User: My target is an actinomycete polyketide cyclase/dehydrase: MTDIEIQHTFPASADTVWSWIGRTGDIASWIPAITTSRVDEDNVRHVVFADGEPARERITAFADDARTYTYTYIDGPLPLKHYESTISVTESTDGGADVRWAASFGAESAEVEAELATAISGIYSDALAELENQIGAA
My starting nanobody is: QVQLVESGGGLVQAGGSLRLSCVVSGSVSHIYAMGWYRQAPGKQRELVAAIYYSILKKYVDSVKGRFTISKDNAKKTVYLQMNSLKPEDTADYFCNLQLSFRPDDQVWGQGTQVTVSS

Predicted starting complex, target first:
Amino acid sequence: MTDIEIQHTFPASADTVWSWIGRTGDIASWIPAITTSRVDEDNVRHVVFADGEPARERITAFADDARTYTYTYIDGPLPLKHYESTISVTESTDGGADVRWAASFGAESAEVEAELATAISGIYSDALAELENQIGAA
Amino acid sequence: QVQLVESGGGLVQAGGSLRLSCVVSGSVSHIYAMGWYRQAPGKQRELVAAIYYSILKKYVDSVKGRFTISKDNAKKTVYLQMNSLKPEDTADYFCNLQLSFRPDDQVWGQGTQVTVSS
Repeated sequence: MTDIEIQHTFPASADTVWSWIGRTGDIASWIPAITTSRVDEDNVRHVVFADGEPARERITAFADDARTYTYTYIDGPLPLKHYESTISVTESTDGGADVRWAASFGAESAEVEAELATAISGIYSDALAELENQIGAA
Repeated sequence: QVQLVESGGGLVQAGGSLRLSCVVSGSVSHIYAMGWYRQAPGKQRELVAAIYYSILKKYVDSVKGRFTISKDNAKKTVYLQMNSLKPEDTADYFCNLQLSFRPDDQVWGQGTQVTVSS
């Protein structure tokens, strides 16, 4: 089992940042690794990754007032086992926002876990940097 | 200062195999994607294969099952193994490095010619 955590500070307010992150079906608009996304009636999130392969996630907890949600990985092109991820937005002391995106997961071997940790950390970091760019352009 | 050097192109008969290599030189802190594009005479450059975040692989339909993209992080090299080559695979093959998802953050190699004779 491996844990990762990515943090990013935004100059935009927590409500502004959450207005993007909390739209769980619209993540393709700001996550470069994902080309399409939607959430169905059973809280299953359907995405297509940049390689063209589909993946399914389940939103297992959503708290709009606390600006956080948790999801798991059902299947897809990433060789994950027992993946759980939480993304949270809090107010920073300077009027902006702090985002914490943390995941715990396994894979078939420690070597594959390490490769996944690098890949997923890159996906998270790129997404938060792109979200800041999109908020700044809006 | 990032440079890409391709090798492994040449003349091969239909049904044969080639392995292209692309060595990345210079300092790179983050890579979104690495891949191979090709351009036949009179045609637009097209994606052949790419690897995103070192783990997600994409192929154009016409090469699926015949071509394999891979990388060696220690050697800073991306490979394209091309099997069961067809005359329509004849093209200049270009290595590409994407430092971010933005189109302007790309580096291109000079290309290597692959010619498949019938």
Where do they meet?

Reply: The site spans target helices (E115 to N133), loop residues P32, A33, A50, D51 and P77 to P79, and strand residue F49, mixing nonpolar and acidic side chains. Numbering is sequential along each chain, with no antibody scheme. All structures and binding outcomes here are predictions, with no measurements behind them. Each step is compared with the reference, the best design so far.

User: Take Y to I at position 32, K to P at position 57 and F to S at position 101. The binder's Y32 (CDR1) lies against target P32 and hydrogen-bonds to its backbone, K57 (CDR2) grazes D51, and F101 (CDR3) contacts P32 and E130. Does predicted binding survive intact?

Reply: No, it weakens sharply, and no reliable pose emerges. Losing two rings around target P32 could be responsible, as could proline straining CDR2, but this step cannot separate them.

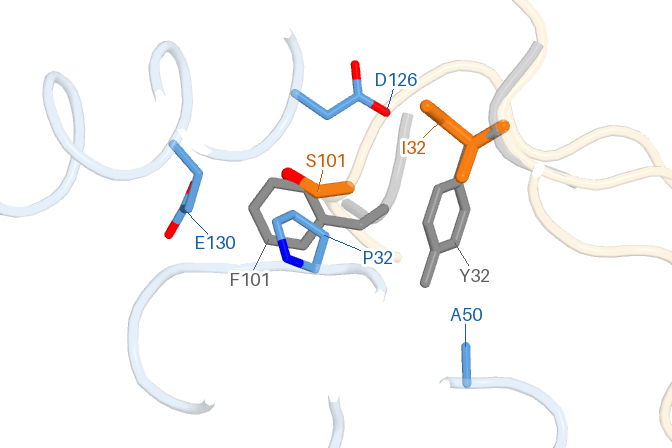
F to S at position 101 and Y to I at position 32, overlaid on the reference pose near target P32 and E130, with old side chains gray, new ones orange and target residues blue. The close-ups each come from a single predicted structure, whose polar contacts are dashed; the description keeps to bonds found in a majority of the models.

User: H30 in CDR1 touches and hydrogen-bonds to target D126. Is the predicted effect of H to R at position 30 positive, negative or null?

Reply: Essentially null. R30 forms a salt bridge with D126, but the binder's Y32 loses its hydrogen bond, so gain and loss may cancel. The starting design remains the reference.

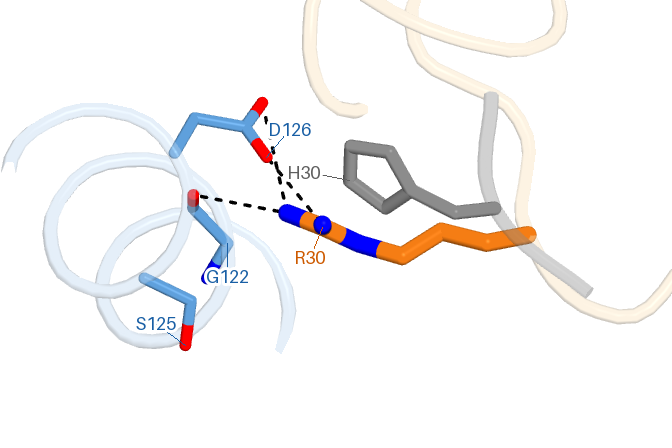
H to R at position 30, beside target D126.

User: I55 in CDR2 nestles against target L78, P79, L116 and A119. Tell me if I to V at position 55 compromises modelled binding.

Reply: Yes, it is severely compromised, leaving no dependable pose. Valine is only one carbon smaller, which suggests that this nonpolar patch needs a close fit.

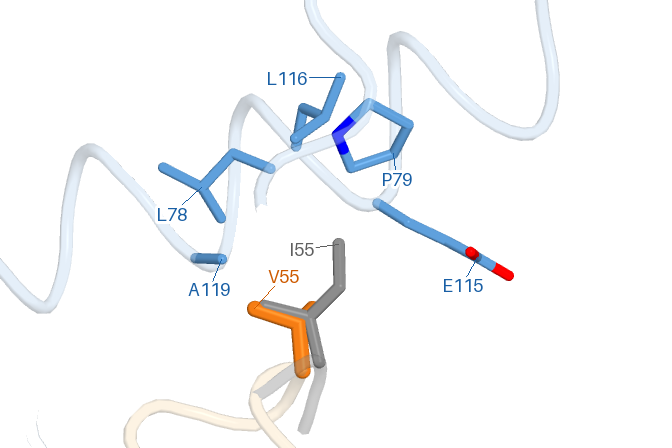
I to V at position 55, overlaid on the reference pose near target L78, P79, L116 and A119.

User: Y52 in CDR2 rests on target A50 and D51. How does Y to P at position 52 alter recognition?

Reply: Predicted recognition worsens greatly, and the binder finds no convincing placement. Proline restricts the backbone and removes its amide hydrogen, so it may distort CDR2.

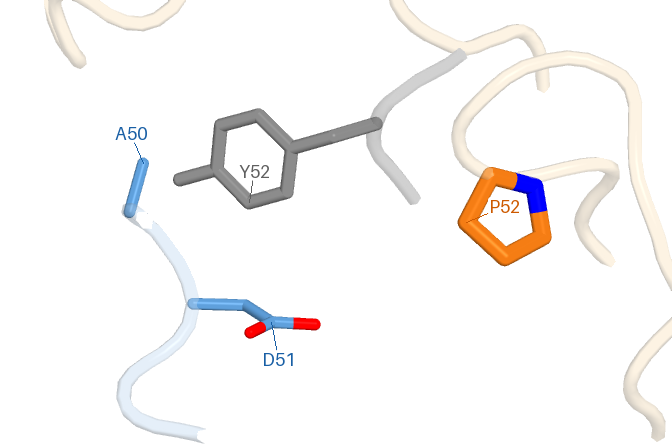
Y to P at position 52, near target A50 and D51.

User: At that same contact with A50 and D51, would ordering Y to F at position 52 give me a better binder?

Reply: No, a predicted equivalent. F52 keeps the A50 contact and gives up D51, so the hydroxyl appears dispensable. The reference stays.

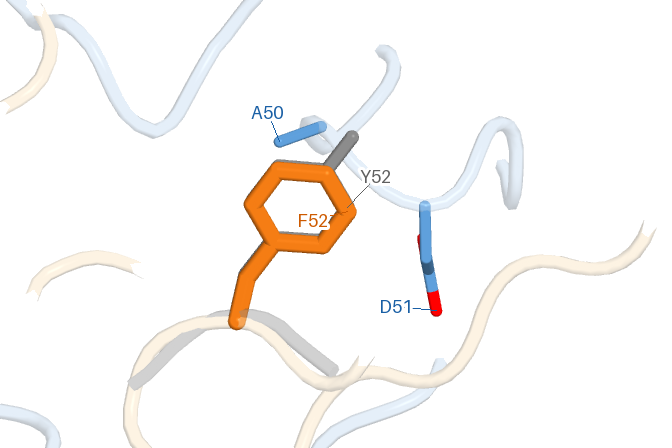
Y to F at position 52, near target A50 and D51.

User: Combine H to R at position 30, Y to L at position 52 and L to F at position 56. H30 meets target D126, Y52 meets A50 and D51, and L56 in CDR2 sits against F49, D51, P77 and L78. Does predicted binding survive intact?

Reply: Yes, at about the same level. R30 pairs with D126, L52 only brushes A50, and F56 trades P77 for I123. The binder's Y32 loses its hydrogen bond, while I55 slips off P79 and L116. Gains may balance losses, and none of these substitutions is kept.

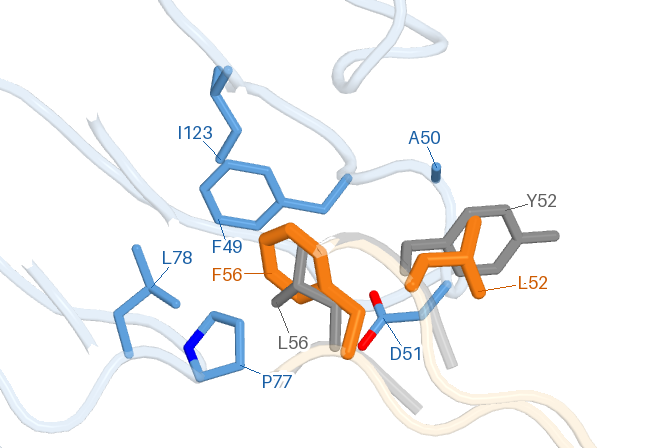
L to F at position 56 and Y to L at position 52, near target F49, A50, L78 and I123.

User: K57 only skims target D51. Is the computed effect of K to I at position 57 positive, negative or null?

Reply: Null, or nearly so. I57 skims D51 too, suggesting that the lysine's charge contributes little. The reference keeps K57.

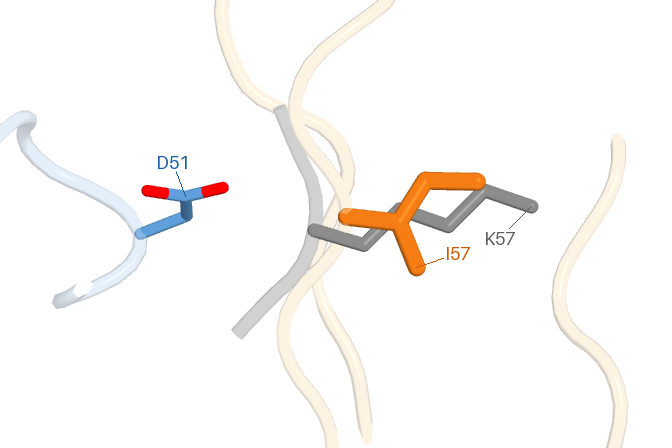
K to I at position 57, beside target D51.

User: Consider H to N at position 30, Y to F at position 53 and L to S at position 56. H30 and Y53 (CDR2) both hydrogen-bond to target D126. Y53 also contacts A33, A119, G122 and I123, while L56 covers F49, D51, P77 and L78. Tell me if this compromises modelled binding.

Reply: Yes, heavily, and no trustworthy pose remains. Phenylalanine lacks the hydroxyl for D126, serine offers little nonpolar surface, and asparagine is shorter than histidine. Any of these could contribute.

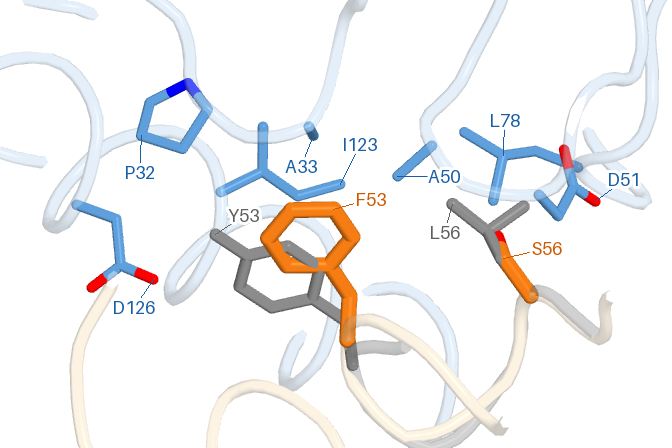
Y to F at position 53 and L to S at position 56, overlaid on the reference pose near target L78, I123 and D126.

User: Now take Y to M at position 32, Y to K at position 52 and K to N at position 58. Y32 contacts target P32, Y52 contacts A50 and D51, and K58 in CDR2 leans on D51. How does recognition change?

Reply: It is predicted to worsen drastically, without a credible pose. Two rings give way to flexible chains and a positive charge beside D51 moves, but the cause is unresolved.

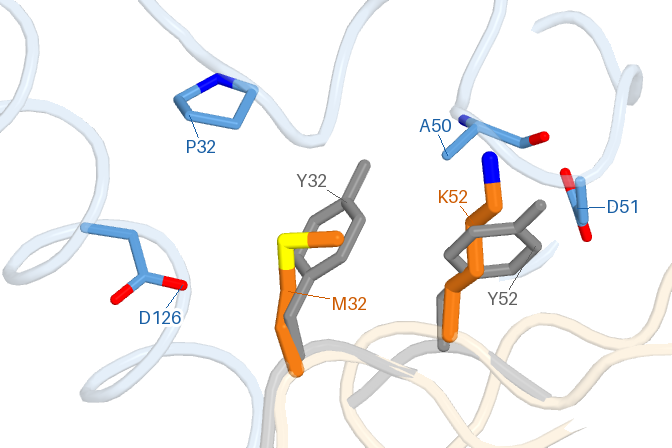
Y to K at position 52 and Y to M at position 32, overlaid on the reference pose near target P32, A50 and D51.

User: H30 touches target D126, Y52 touches A50 and D51, and F101 touches P32 and E130. Would ordering H to R at position 30, Y to I at position 52 and F to P at position 101 give me a better binder?

Reply: Yes, a better binder by prediction, and all three enter the reference. R30 forms its salt bridge with D126, I52 rests on A50, and P101 fits against P32 and D126, although the binder's Y32 loses its hydrogen bond. Proline may steady CDR3, but since R30 alone is neutral and the others are untested singly, the credit belongs to the combination.

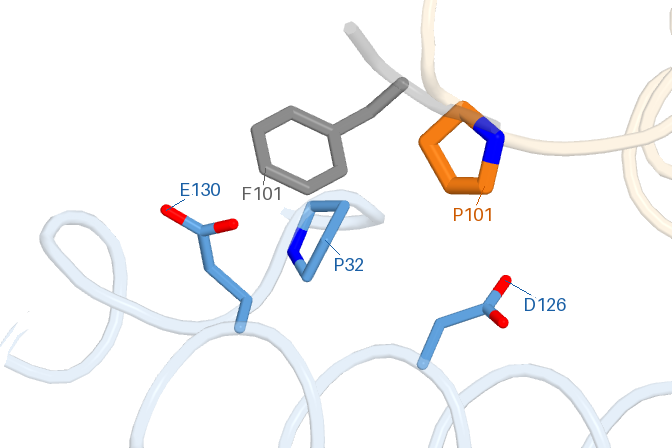
F to P at position 101, near target P32, D126 and E130.

User: In this reference, I55 contacts target P79 and L116. Does predicted binding survive I to H at position 55 intact?

Reply: No, it drops steeply, and no firm pose is found. A flat, polar ring probably fits this patch poorly. Together with valine, it suggests that both size and character matter here.

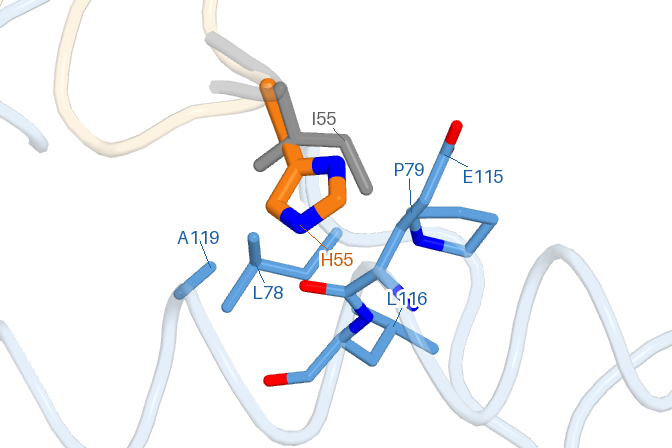
I to H at position 55, overlaid on the reference pose near target P79 and L116.

User: R102 in CDR3 has no lasting contact with the target. Is the predicted effect of R to Y at position 102 positive, negative or null?

Reply: Positive, so Y102 joins the reference. It lies against target E130 and hydrogen-bonds to both E130 and N133. A stiffer side chain may present its donor more steadily than arginine, even though arginine's charge complements glutamate.

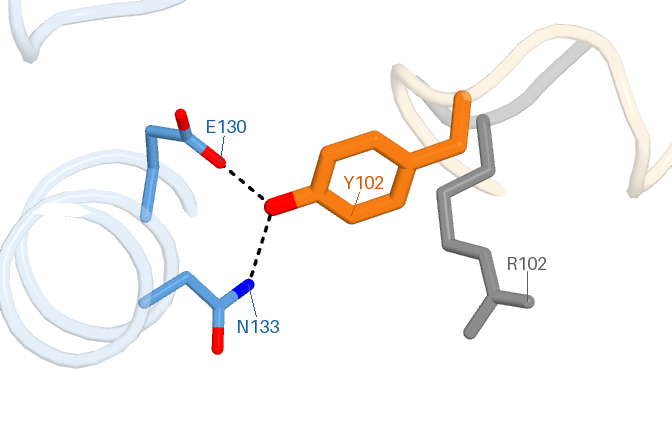
R to Y at position 102, near target E130 and N133.

User: L56 still sits against target F49, D51, P77 and L78. Tell me if L to I at position 56 compromises modelled binding.

Reply: Yes, substantially. I56 keeps three of those partners but loses F49, and the binder's I52 comes away from A50. Branching next to the backbone may spoil the reach toward F49, which leucine and the earlier phenylalanine both achieve.

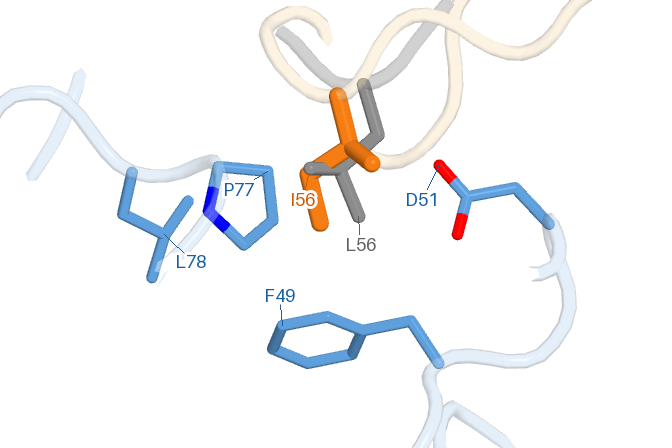
L to I at position 56, near target F49, D51, P77 and L78.

User: S54 in CDR2 lightly brushes target E115 and A119. How does S to G at position 54 alter recognition?

Reply: Predicted recognition improves, and G54 is carried forward. Glycine makes no steady contact itself, but neighbouring I55 gains E115 and A119. Removing the side chain probably lets the loop settle closer to the helix.

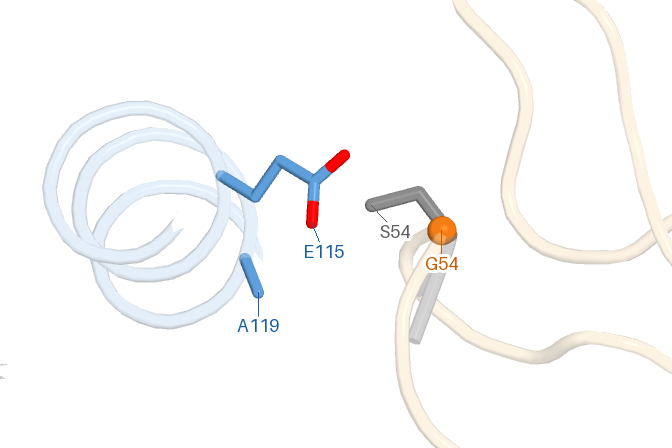
S to G at position 54, near target E115 and A119.

User: R30 has its salt bridge with target D126. Would ordering R to E at position 30 give me a better binder?

Reply: No, the prediction is a worse binder. E30 puts a negative charge near D126, and the binder's I55 loses E115. Repulsion is the likely cause, since histidine and arginine both suit this spot.

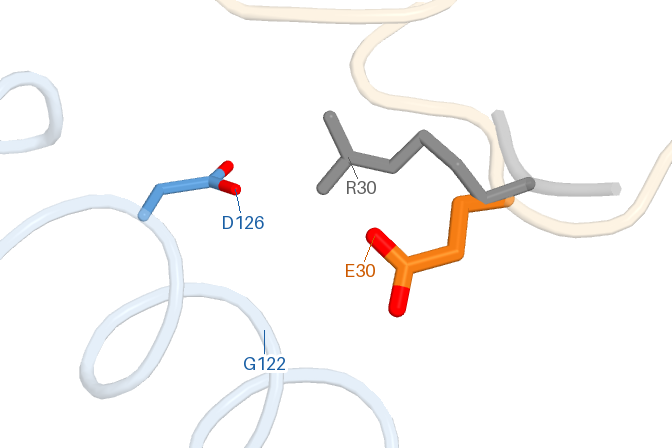
R to E at position 30, near target G122 and D126.

User: Take I to Y at position 52, I to Y at position 55 and Y to F at position 102. I52 contacts target A50 and D51, I55 contacts P79, E115, L116 and A119, and Y102 hydrogen-bonds to E130. Does predicted binding survive intact?

Reply: No, it weakens greatly. Y52 makes no steady contact, and F102, lacking the hydroxyl, merely grazes E130 and N133. Y55 gains L78 and a hydrogen bond to E115 but loses A119. Its bulk may displace CDR2, though no single substitution can be blamed.

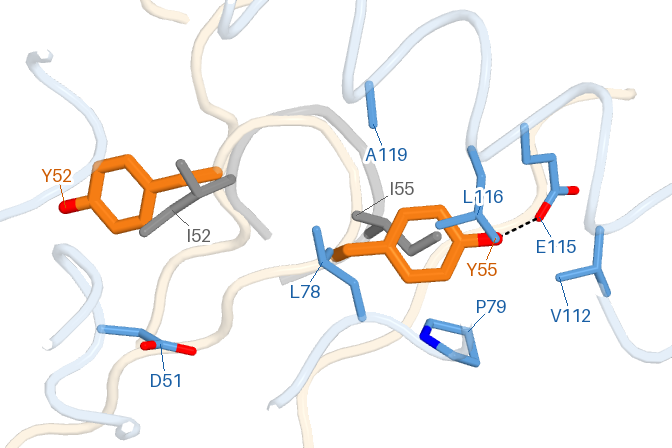
I to Y at positions 55 and 52, near target D51, L78, E115 and A119.

User: Which design comes out best overall?

Reply: The one carrying R30, I52, G54, P101 and Y102, which has a confidently modelled interface and is predicted to be far better than the start: QVQLVESGGGLVQAGGSLRLSCVVSGSVSRIYAMGWYRQAPGKQRELVAAIIYGILKKYVDSVKGRFTISKDNAKKTVYLQMNSLKPEDTADYFCNLQLSPYPDDQVWGQGTQVTVSS

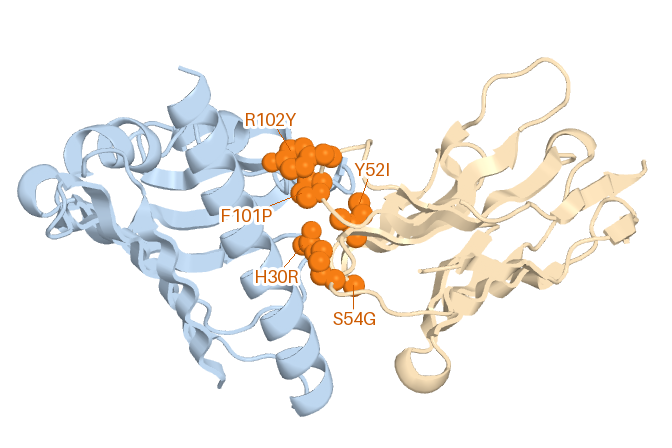
The final complex, with the target pale blue, the binder pale orange and side chains that differ from the start as orange spheres.

User: What does this target want from a binder?

Reply: The predictions favor a closely fitted, largely nonpolar CDR2. Binder Y53 lies along the helix and hydrogen-bonds to target D126, I55 covers P79, L116 and A119, and L56 reaches F49, P77 and L78. Glycine suits position 54, while position 52 accepts aromatic or aliphatic side chains beside A50.

Around that core, they favor partners for the target's acids: R30 for D126 and Y102 for E130, with P101 against target P32. The binder's K58 meets D51 and framework K71 forms a salt bridge with E115, though neither is tested alone.

They disfavor an acid at position 30, proline at 52, valine or histidine at 55, and isoleucine at 56. At those last two positions, even a conservative substitution carries a large predicted cost.